The target is prefoldin subunit alpha from Candidatus Woesearchaeota archaeon.

Target sequence: MQDNKKQLQEKYMQMQLIEQQMQQVQKQLKLLESQVQELNITEQALNDIKTAKPGTEILVPMASGIFVKAELKDNKELAVNVGADTVVKKSIEETKQLITNQLEEMTKMHQDLTANLQKLAGSAQMLEKELSKLIK

Starting minibinder: MNMREFMNAFFLSQIVTEAQQLRTLIMFNIMMIDDDDDDDIIDIDFDELEDMLEELYEMIEELDDDDQKEMRKKLESNEELLKELKEKYKEKKS

Here is the predicted structure of the unmutated complex.
Amino acid sequence: MQDNKKQLQEKYMQMQLIEQQMQQVQKQLKLLESQVQELNITEQALNDIKTAKPGTEILVPMASGIFVKAELKDNKELAVNVGADTVVKKSIEETKQLITNQLEEMTKMHQDLTANLQKLAGSAQMLEKELSKLIK
Amino acid sequence: MNMREFMNAFFLSQIVTEAQQLRTLIMFNIMMIDDDDDDDIIDIDFDELEDMLEELYEMIEELDDDDQKEMRKKLESNEELLKELKEKYKEKKS
Repeated sequence: MQDNKKQLQEKYMQMQLIEQQMQQVQKQLKLLESQVQELNITEQALNDIKTAKPGTEILVPMASGIFVKAELKDNKELAVNVGADTVVKKSIEETKQLITNQLEEMTKMHQDLTANLQKLAGSAQMLEKELSKLIK
Repeated sequence: MNMREFMNAFFLSQIVTEAQQLRTLIMFNIMMIDDDDDDDIIDIDFDELEDMLEELYEMIEELDDDDQKEMRKKLESNEELLKELKEKYKEKKS
């Protein structure tokens, strides 16, 4: 029937839209993972600086895998960019707390995105069942 | 969540998304075979569909053991759907 063919095409189009939404959520999860990776690297570096002695040789990145050797002067205070090109002095412990708070926020965002992905997958399964009923 | 947990969740999200992409493509081809007035759908690229399935199994290797076991079970459903397409294709051609 002409109507049945139109219903099949509409259901398939809805499945494609859900797939595209799932791709967008997955892309957001990829960006979030990259941000979490950067924060974890920063947290590890803070732990290393906390235990380092003055004069400890460190490698400072310049660009694209190029490093210069430097010596750590002290580990009492860090200059931290807190947004809007504002740099403030913070202790290592204060900076670690800032990183921990950001990681907690990213965990919540990840949970929300994962839940959305699961809802989209469920919707796709329901549409697939409807399509299967329309296909002889 | 630690870095390993984030990475595992990302791989899982990628697999879930690409598995759905494969299912959507298979369902499209099943729908086109069932169209009564169309003899033009005989050009199904089964190699491409099987390559997509193989790629999914390769990505599963990156998952934690529990997630790997769960996703392997889910991909069996993708395999069954692909087999359904192959069977319908044979019936149409005979």

The structures here are predicted, and every change in binding comes from a computational assessment of them, not from measurement.

The first candidate is A9L+Q14A+Q20F+D34S, all in the binder's first helix. Beforehand, A9 rests on target H110, Q14 on target Q26, Q20 on target M22 and A124, and D34 on target I135. Together the mutations are predicted to weaken binding, so the starting design stays. F20 extends its reach to target M15 and E19, L9 keeps its partner, and A14 makes a backbone hydrogen bond to target Q26, but S34 has no lasting contact. The extra aromatic packing apparently fails to offset costs elsewhere, though no one mutation can be blamed.

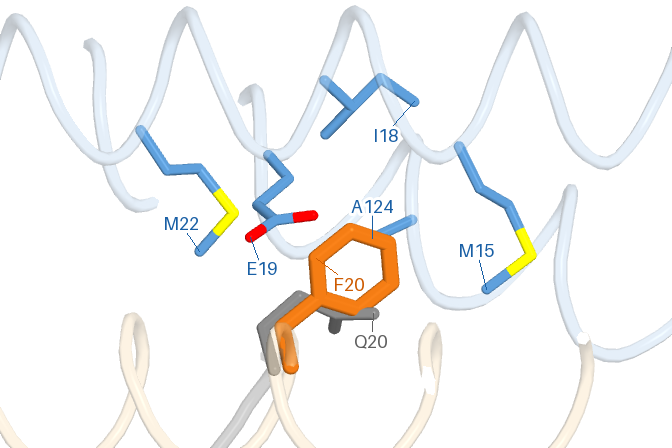
Q20F beside target M15, E19, M22 and A124, with the old side chain gray, the new one orange and target residues blue. Only one of the repeated predictions is pictured each time, with dashes for its possible hydrogen bonds; some don't hold up in repeat predictions, and the text doesn't count them.

M52Q changes a methionine in the binder's second helix that has no consistent contact with the target. Predicted affinity falls sharply. Q52 stays out of the interface too, yet contacts along the first helix rearrange: D35 loses its salt bridge to target K5 and T17 leaves target Q26, while T24 gains a hydrogen bond to target E19. Perhaps methionine supports the binder's own fold in a way that polar glutamine cannot.

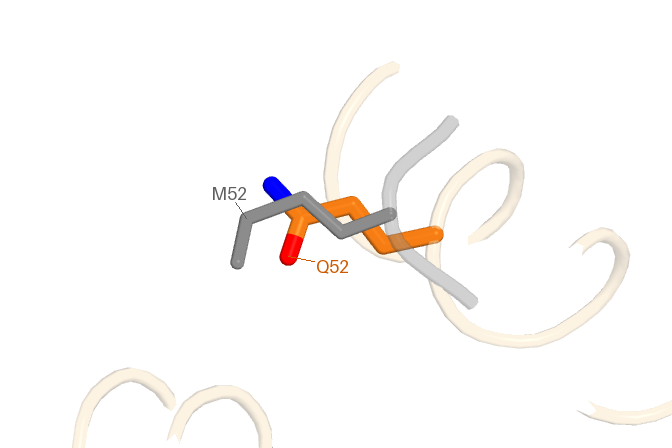
M52Q, with no target residue near enough to draw.

In T24K+M27R+F28W+D35W, the original T24 and F28 both lean on target Y12, M27 lies against target E128 and L131, and D35 pairs with target K5. Predicted affinity is lower. The binder docks differently, with K24 on target L17 and hydrogen bonded to target Q20, and W28 on target E10 and M13. W35 touches target K5 without the charge pairing, and R27 finds no regular partner. These bulky or charged replacements may be hard to fit into the original arrangement.

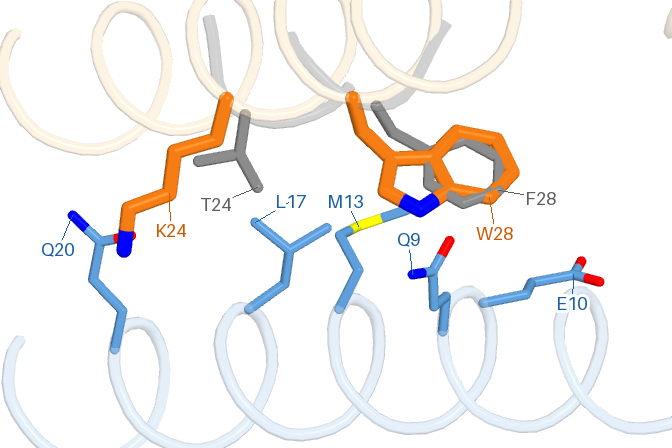
T24K and F28W near target E10, M13, L17 and Q20, with the old binder overlaid on the new pose.

F10M replaces a first-helix ring that lies against target K30. The swap is predicted to weaken binding greatly. M10 settles on target E33 instead, and the binder's M1 and A9 both lose target H110. A flexible methionine, although hydrophobic, probably seats this end of the helix less well than a broad, rigid ring.

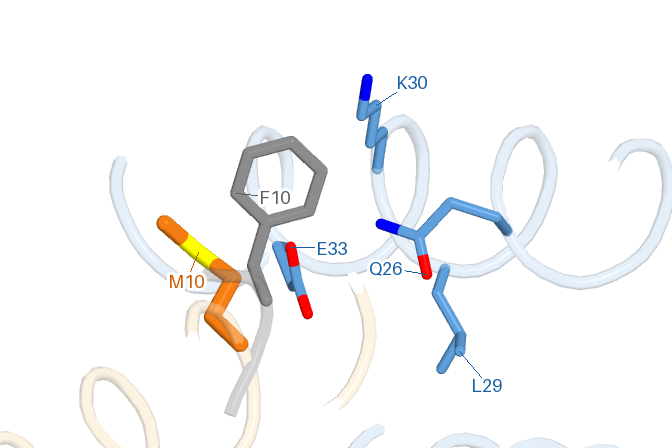
F10M among target Q26, L29, K30 and E33.

Farther along that helix, M31Y alters a methionine nestled against target L8 and Y12. Here predicted affinity falls a long way. Tyrosine retains only target L8, and the neighboring I30 and D34 come away from target I135. The ring may be too large or stiff for a space that methionine can bend into.

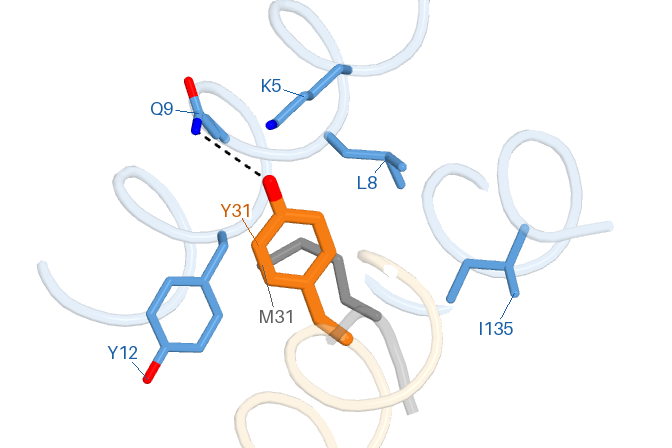
M31Y with target L8, Y12 and I135.

F10P returns to the phenylalanine on target K30. Predicted affinity is far lower than for the starting design. No reliable bound arrangement emerges, so there are no new contacts to interpret. Proline removes the ring and also lacks the backbone NH that a helix uses for hydrogen bonding, and either loss could matter.

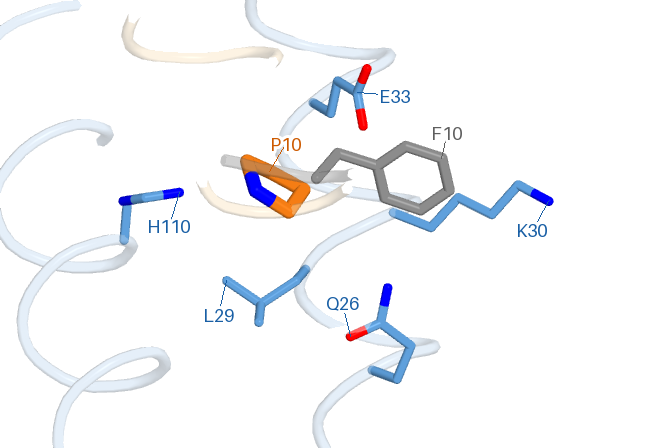
F10P alongside target L29, K30, E33 and H110.

T17M lengthens a small side chain in the middle of the first helix, where it meets target M22, Q23 and Q26. The result is a steep fall in predicted affinity. The binder cannot be placed with confidence. One plausible reading is that threonine fits a snug spot where methionine would push the helices apart.

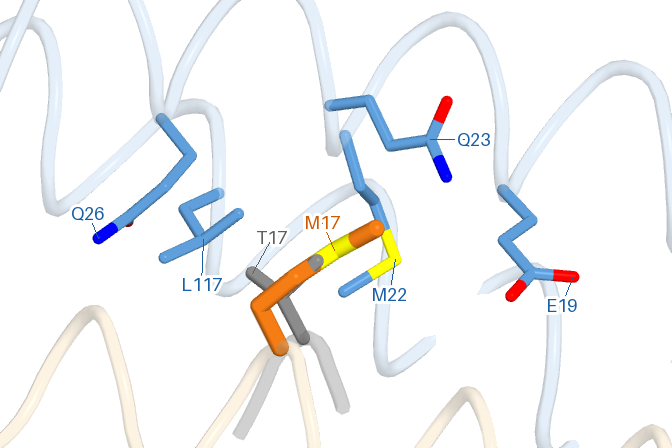
T17M facing target M22, Q23 and Q26.

Next is F28M, at the binder ring that sits against target Y12. This is predicted to weaken binding severely. The position of the binder becomes uncertain, leaving no contacts to explain the result, but a flat ring may suit the target tyrosine better than a flexible chain does.

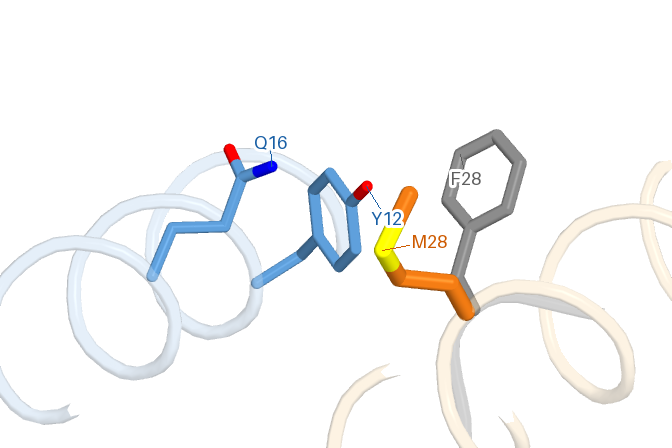
F28M next to target Y12 and Q16.

Near the start of the first helix, M3N changes a residue that spans target E33, V36, Q37 and N40. Predicted affinity is much lower. Although the modelled complex is too uncertain to inspect, short, polar asparagine seems unlikely to cover the target valine and its neighbors as methionine does.

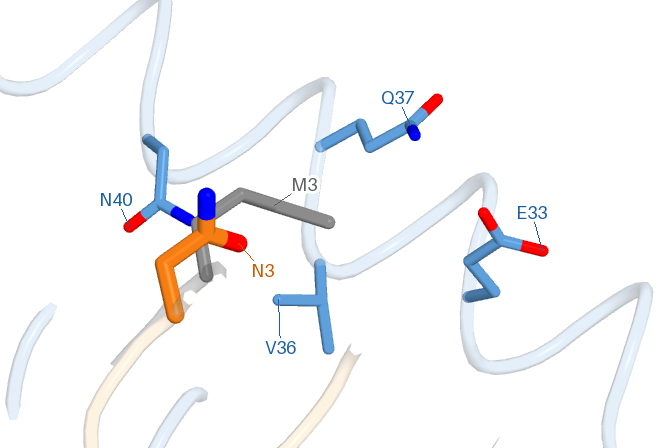
M3N with target E33, V36, Q37 and N40.

Q14N+Q21L+M27Q+K88Q involves two binder helices. In the first, Q14 touches target Q26, Q21 target E19, and M27 target E128 and L131; in the third, K88 only grazes target I135. Predicted affinity falls heavily, and no dependable docking is found. Putting a polar group beside target L131 could contribute, but the mutations are not tested separately.

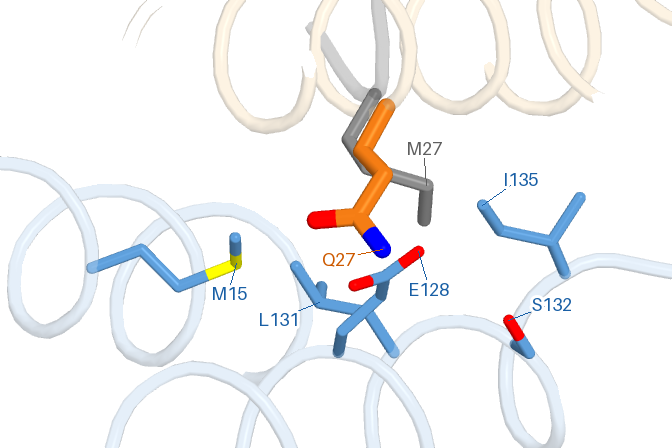
M27Q near target M15, E128 and L131, with the candidate overlaid on the earlier design's pose.

F10M+Q14N+T24Q+M31I replaces F10 on target K30, Q14 on target Q26, T24 on target Y12, and M31 on target L8 and Y12. The combination is predicted to weaken binding substantially. The binder shifts: M10 meets target I18 and Q21, N14 hydrogen bonds to target Q21, Q24 reaches target M109, and I31 lies on target V82 and L98. F10M is a reasonable suspect because it is costly alone, though the others may add to the damage.

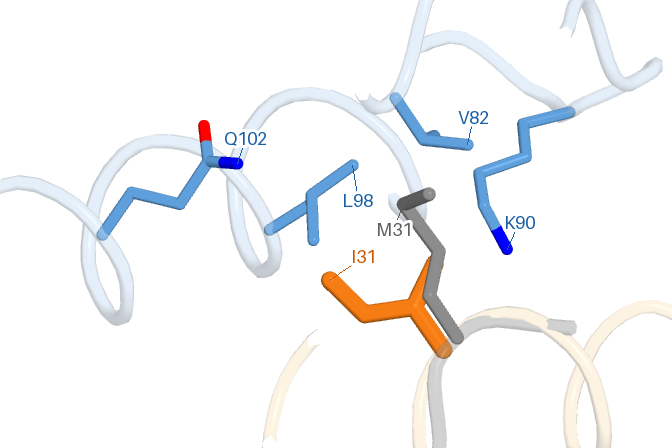
M31I near target V82, K90, L98 and Q102, with the old binder overlaid on the new pose.

S13L+Q14E+M27I+M31I takes in S13, which just brushes target Q26, L29 and L117. It also changes Q14 on target Q26, M27 on target E128 and L131, and M31 on target L8 and Y12. Predicted affinity is far lower, with no trustworthy placement of the binder. Leucine might crowd position 13, or the branched isoleucines might fit poorly where methionines lay; this candidate cannot distinguish such causes.

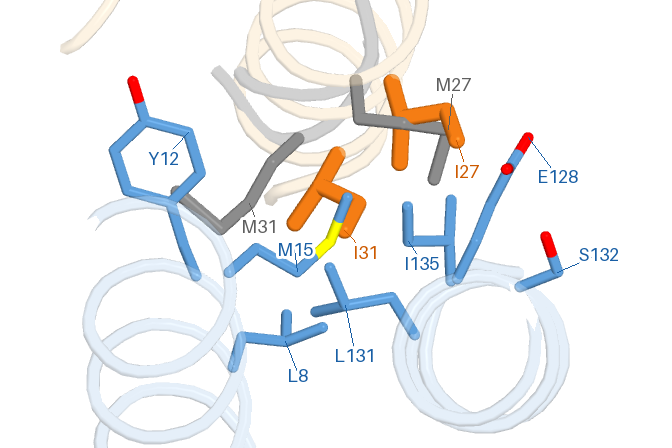
M31I and M27I near target L8, Y12, E128 and L131, with the candidate overlaid on the earlier design's pose.

With F6T+F10Y+Q20I+T24I, the affected contacts are those of F6 with target V36, T107 and H110, F10 with target K30, Q20 with target M22 and A124, and T24 with target Y12. There is a large fall in predicted affinity. How the chains meet is unresolved, so it is only a guess that altering both phenylalanines loosens the beginning of the helix.

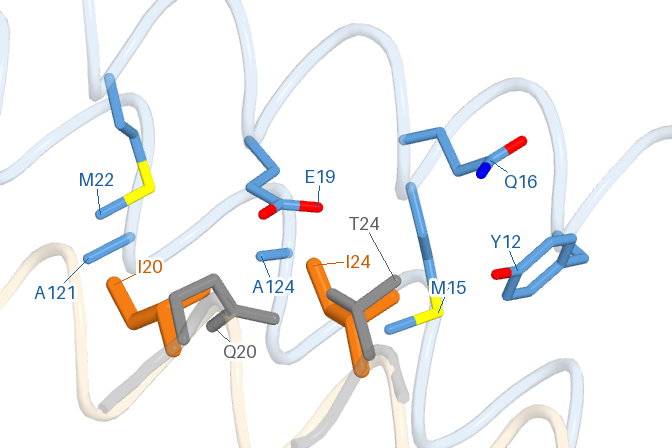
Q20I and T24I near target Y12, E19, M22 and A124, with the candidate overlaid on the earlier design's pose.

Q21R puts a positive charge where the binder's glutamine touches target E19. Predicted affinity is about the same, and the mutation is not kept. One might expect a salt bridge to that glutamate, but the binder adopts another pose, with R21 against target L17. A nearby opposite charge does not guarantee a pairing.

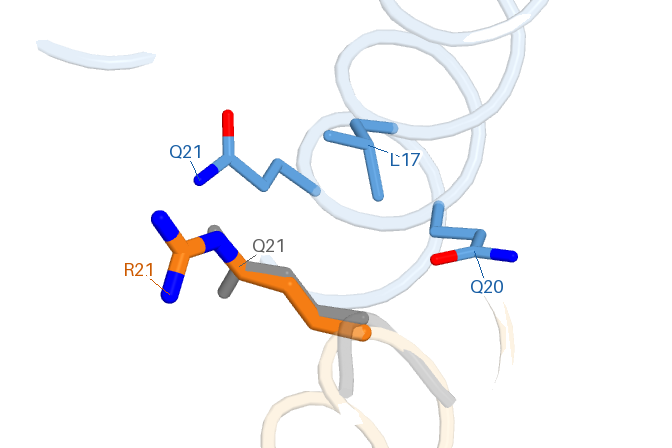
Binder Q21R near target L17, Q20 and Q21, with the old binder overlaid on the new pose.

F6S removes the ring that bridges target V36, T107 and H110. Predicted affinity falls, leaving the starting sequence as the best design so far. Serine touches target E33 and V36 but reaches neither target T107 nor H110. The binder's M1 picks up target V36 and a backbone hydrogen bond to target N40, apparently too little to replace the ring's span.

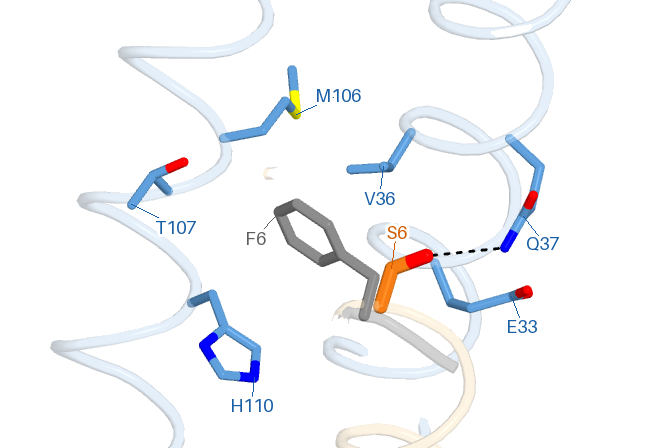
F6S among target E33, V36, T107 and H110.

M27L+F28H+D34L+N78P changes M27 on target E128 and L131, F28 on target Y12, D34 on target I135, and N78, a third-helix residue with no regular target partner. This set is predicted to strengthen binding, and all four mutations are carried forward. L27 now lies against target Y12, M15 and L131, while H28 keeps the packing on target Y12 and adds a hydrogen bond to it. L34 only skims target L8, and P78 stays out of contact. Elsewhere F10 gains target L29, although Q20 loses target A124.

Leucine plausibly suits the hydrophobic patch, and histidine offers a polar group while preserving the compact ring that F28M lacked. Still, the gain belongs to the whole set, since none of its mutations is tried alone.

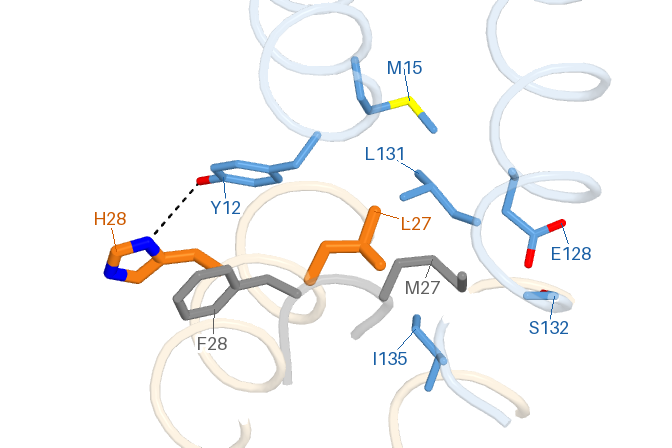
M27L and F28H with target Y12, M15, E128 and L131.

On that background comes M1R+Q20K+Q21M+S77G. M1, in the binder's opening loop, touches target H110; Q20 meets target E19 and M22; Q21 meets target E19 and Q23; and S77, in the third helix, scarcely reaches target E128. Predicted affinity is much lower than for the best design so far, and the set is dropped. The docking is too uncertain to show which mutation is responsible, or whether K20 could pair with target E19.

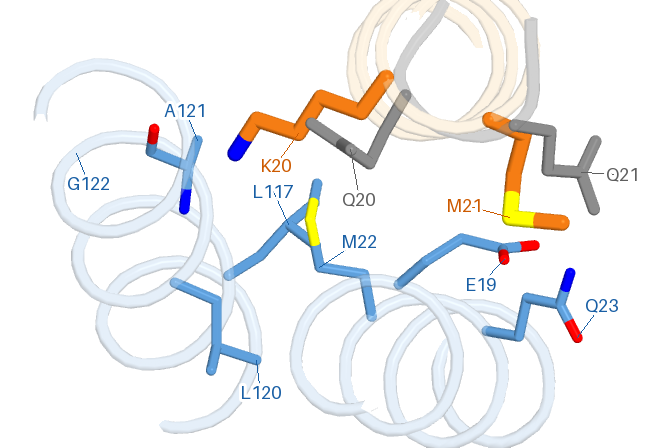
Q20K and Q21M near target E19, M22 and Q23, with the candidate overlaid on the earlier design's pose.

A9N enlarges an alanine that now has only a glancing contact with target H110. Predicted affinity is essentially unchanged, so alanine stays. N9 does rest against the histidine, while binder Q21 loses target Q23. Closer contact at position 9 seems to offer little net benefit.

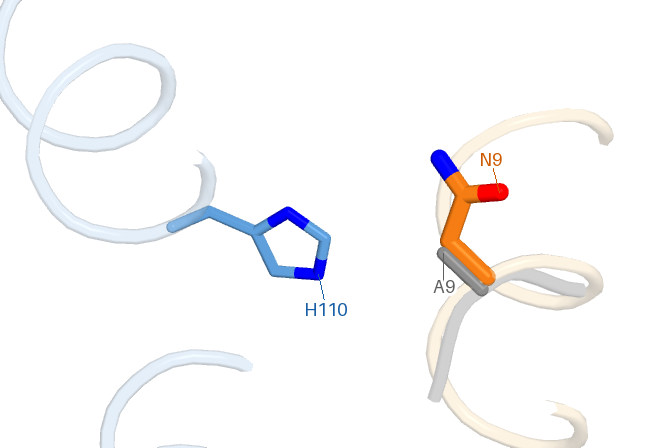
A9N beside target H110.

S77G is then tried alone, removing the serine side chain that lightly touches target E128. Predicted affinity rises, and the mutation is kept. Glycine itself still hardly meets the target, but R23 gains a salt bridge to target E128 and packing against target M15, and M3 recovers target E33. Meanwhile Q21 loses target E19 and Q23, and T24 loses target Q16. Removing the serine may give R23 room to settle against the glutamate. The result also suggests that the earlier loss with M1R+Q20K+Q21M+S77G arose from the other mutations or from their combination with glycine.

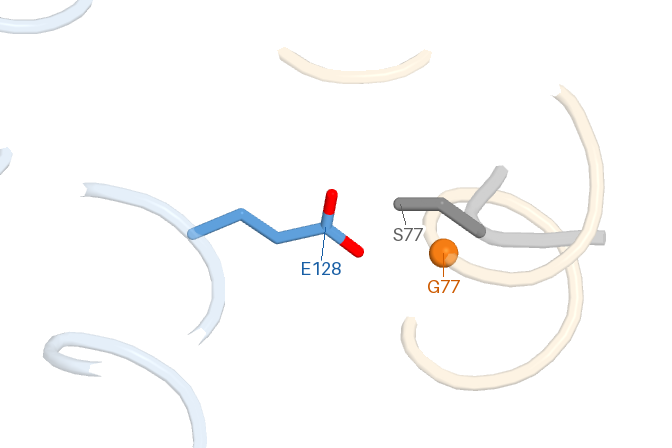
S77G beside target E128.

The best design overall is the starting sequence with M27L+F28H+D34L+S77G+N78P. Its predicted affinity is far higher than at the start, and its interface is modelled with confidence.

Final sequence: MNMREFMNAFFLSQIVTEAQQLRTLILHNIMMILDDDDDDIIDIDFDELEDMLEELYEMIEELDDDDQKEMRKKLEGPEELLKELKEKYKEKKS

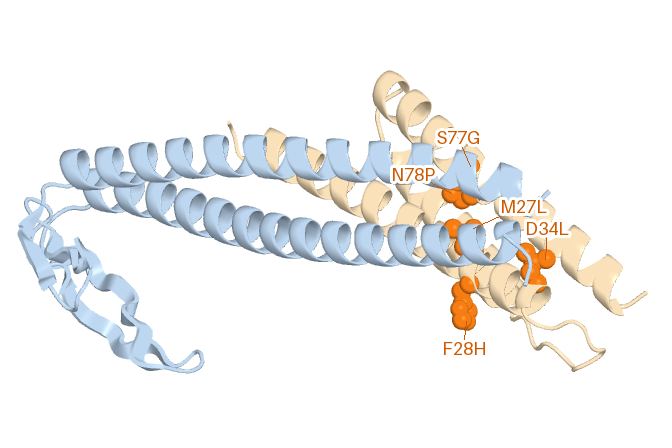
The whole final complex, with the target pale blue, the binder pale orange and side chains that differ from the start as orange spheres.

For this target, the predictions favor a long binder helix with hydrophobic contacts at both ends and a mostly polar middle. At the beginning, they favor a long nonpolar side chain at M3, against target V36 and its neighbors, and aromatic rings at F6 and F10. The former spans target V36, M106, T107 and H110, and the latter covers target L29, K30 and E33. In the middle, the small hydroxyl residues S13 and T17 hydrogen bond to target Q26, T24 does the same with target E19, Q20 lies on target E19 and M22, and R23 supplies a positive charge for target E128.

At the far end, the favored arrangement surrounds target Y12 with aliphatic L27, a hydrogen-bonding ring at H28 and flexible M31, while I30 covers target I135. The third helix adds L81 on target E128, K88 on target I135 and a salt bridge from E80 to target K136, with glycine preferred over serine at binder position 77.

The predictions argue against small polar replacements at binder positions 3 and 6, losing the ring at 10 or 28, and added bulk such as methionine at 17 or tyrosine at 31. They also favor keeping M52, even though it has no lasting contact with the target.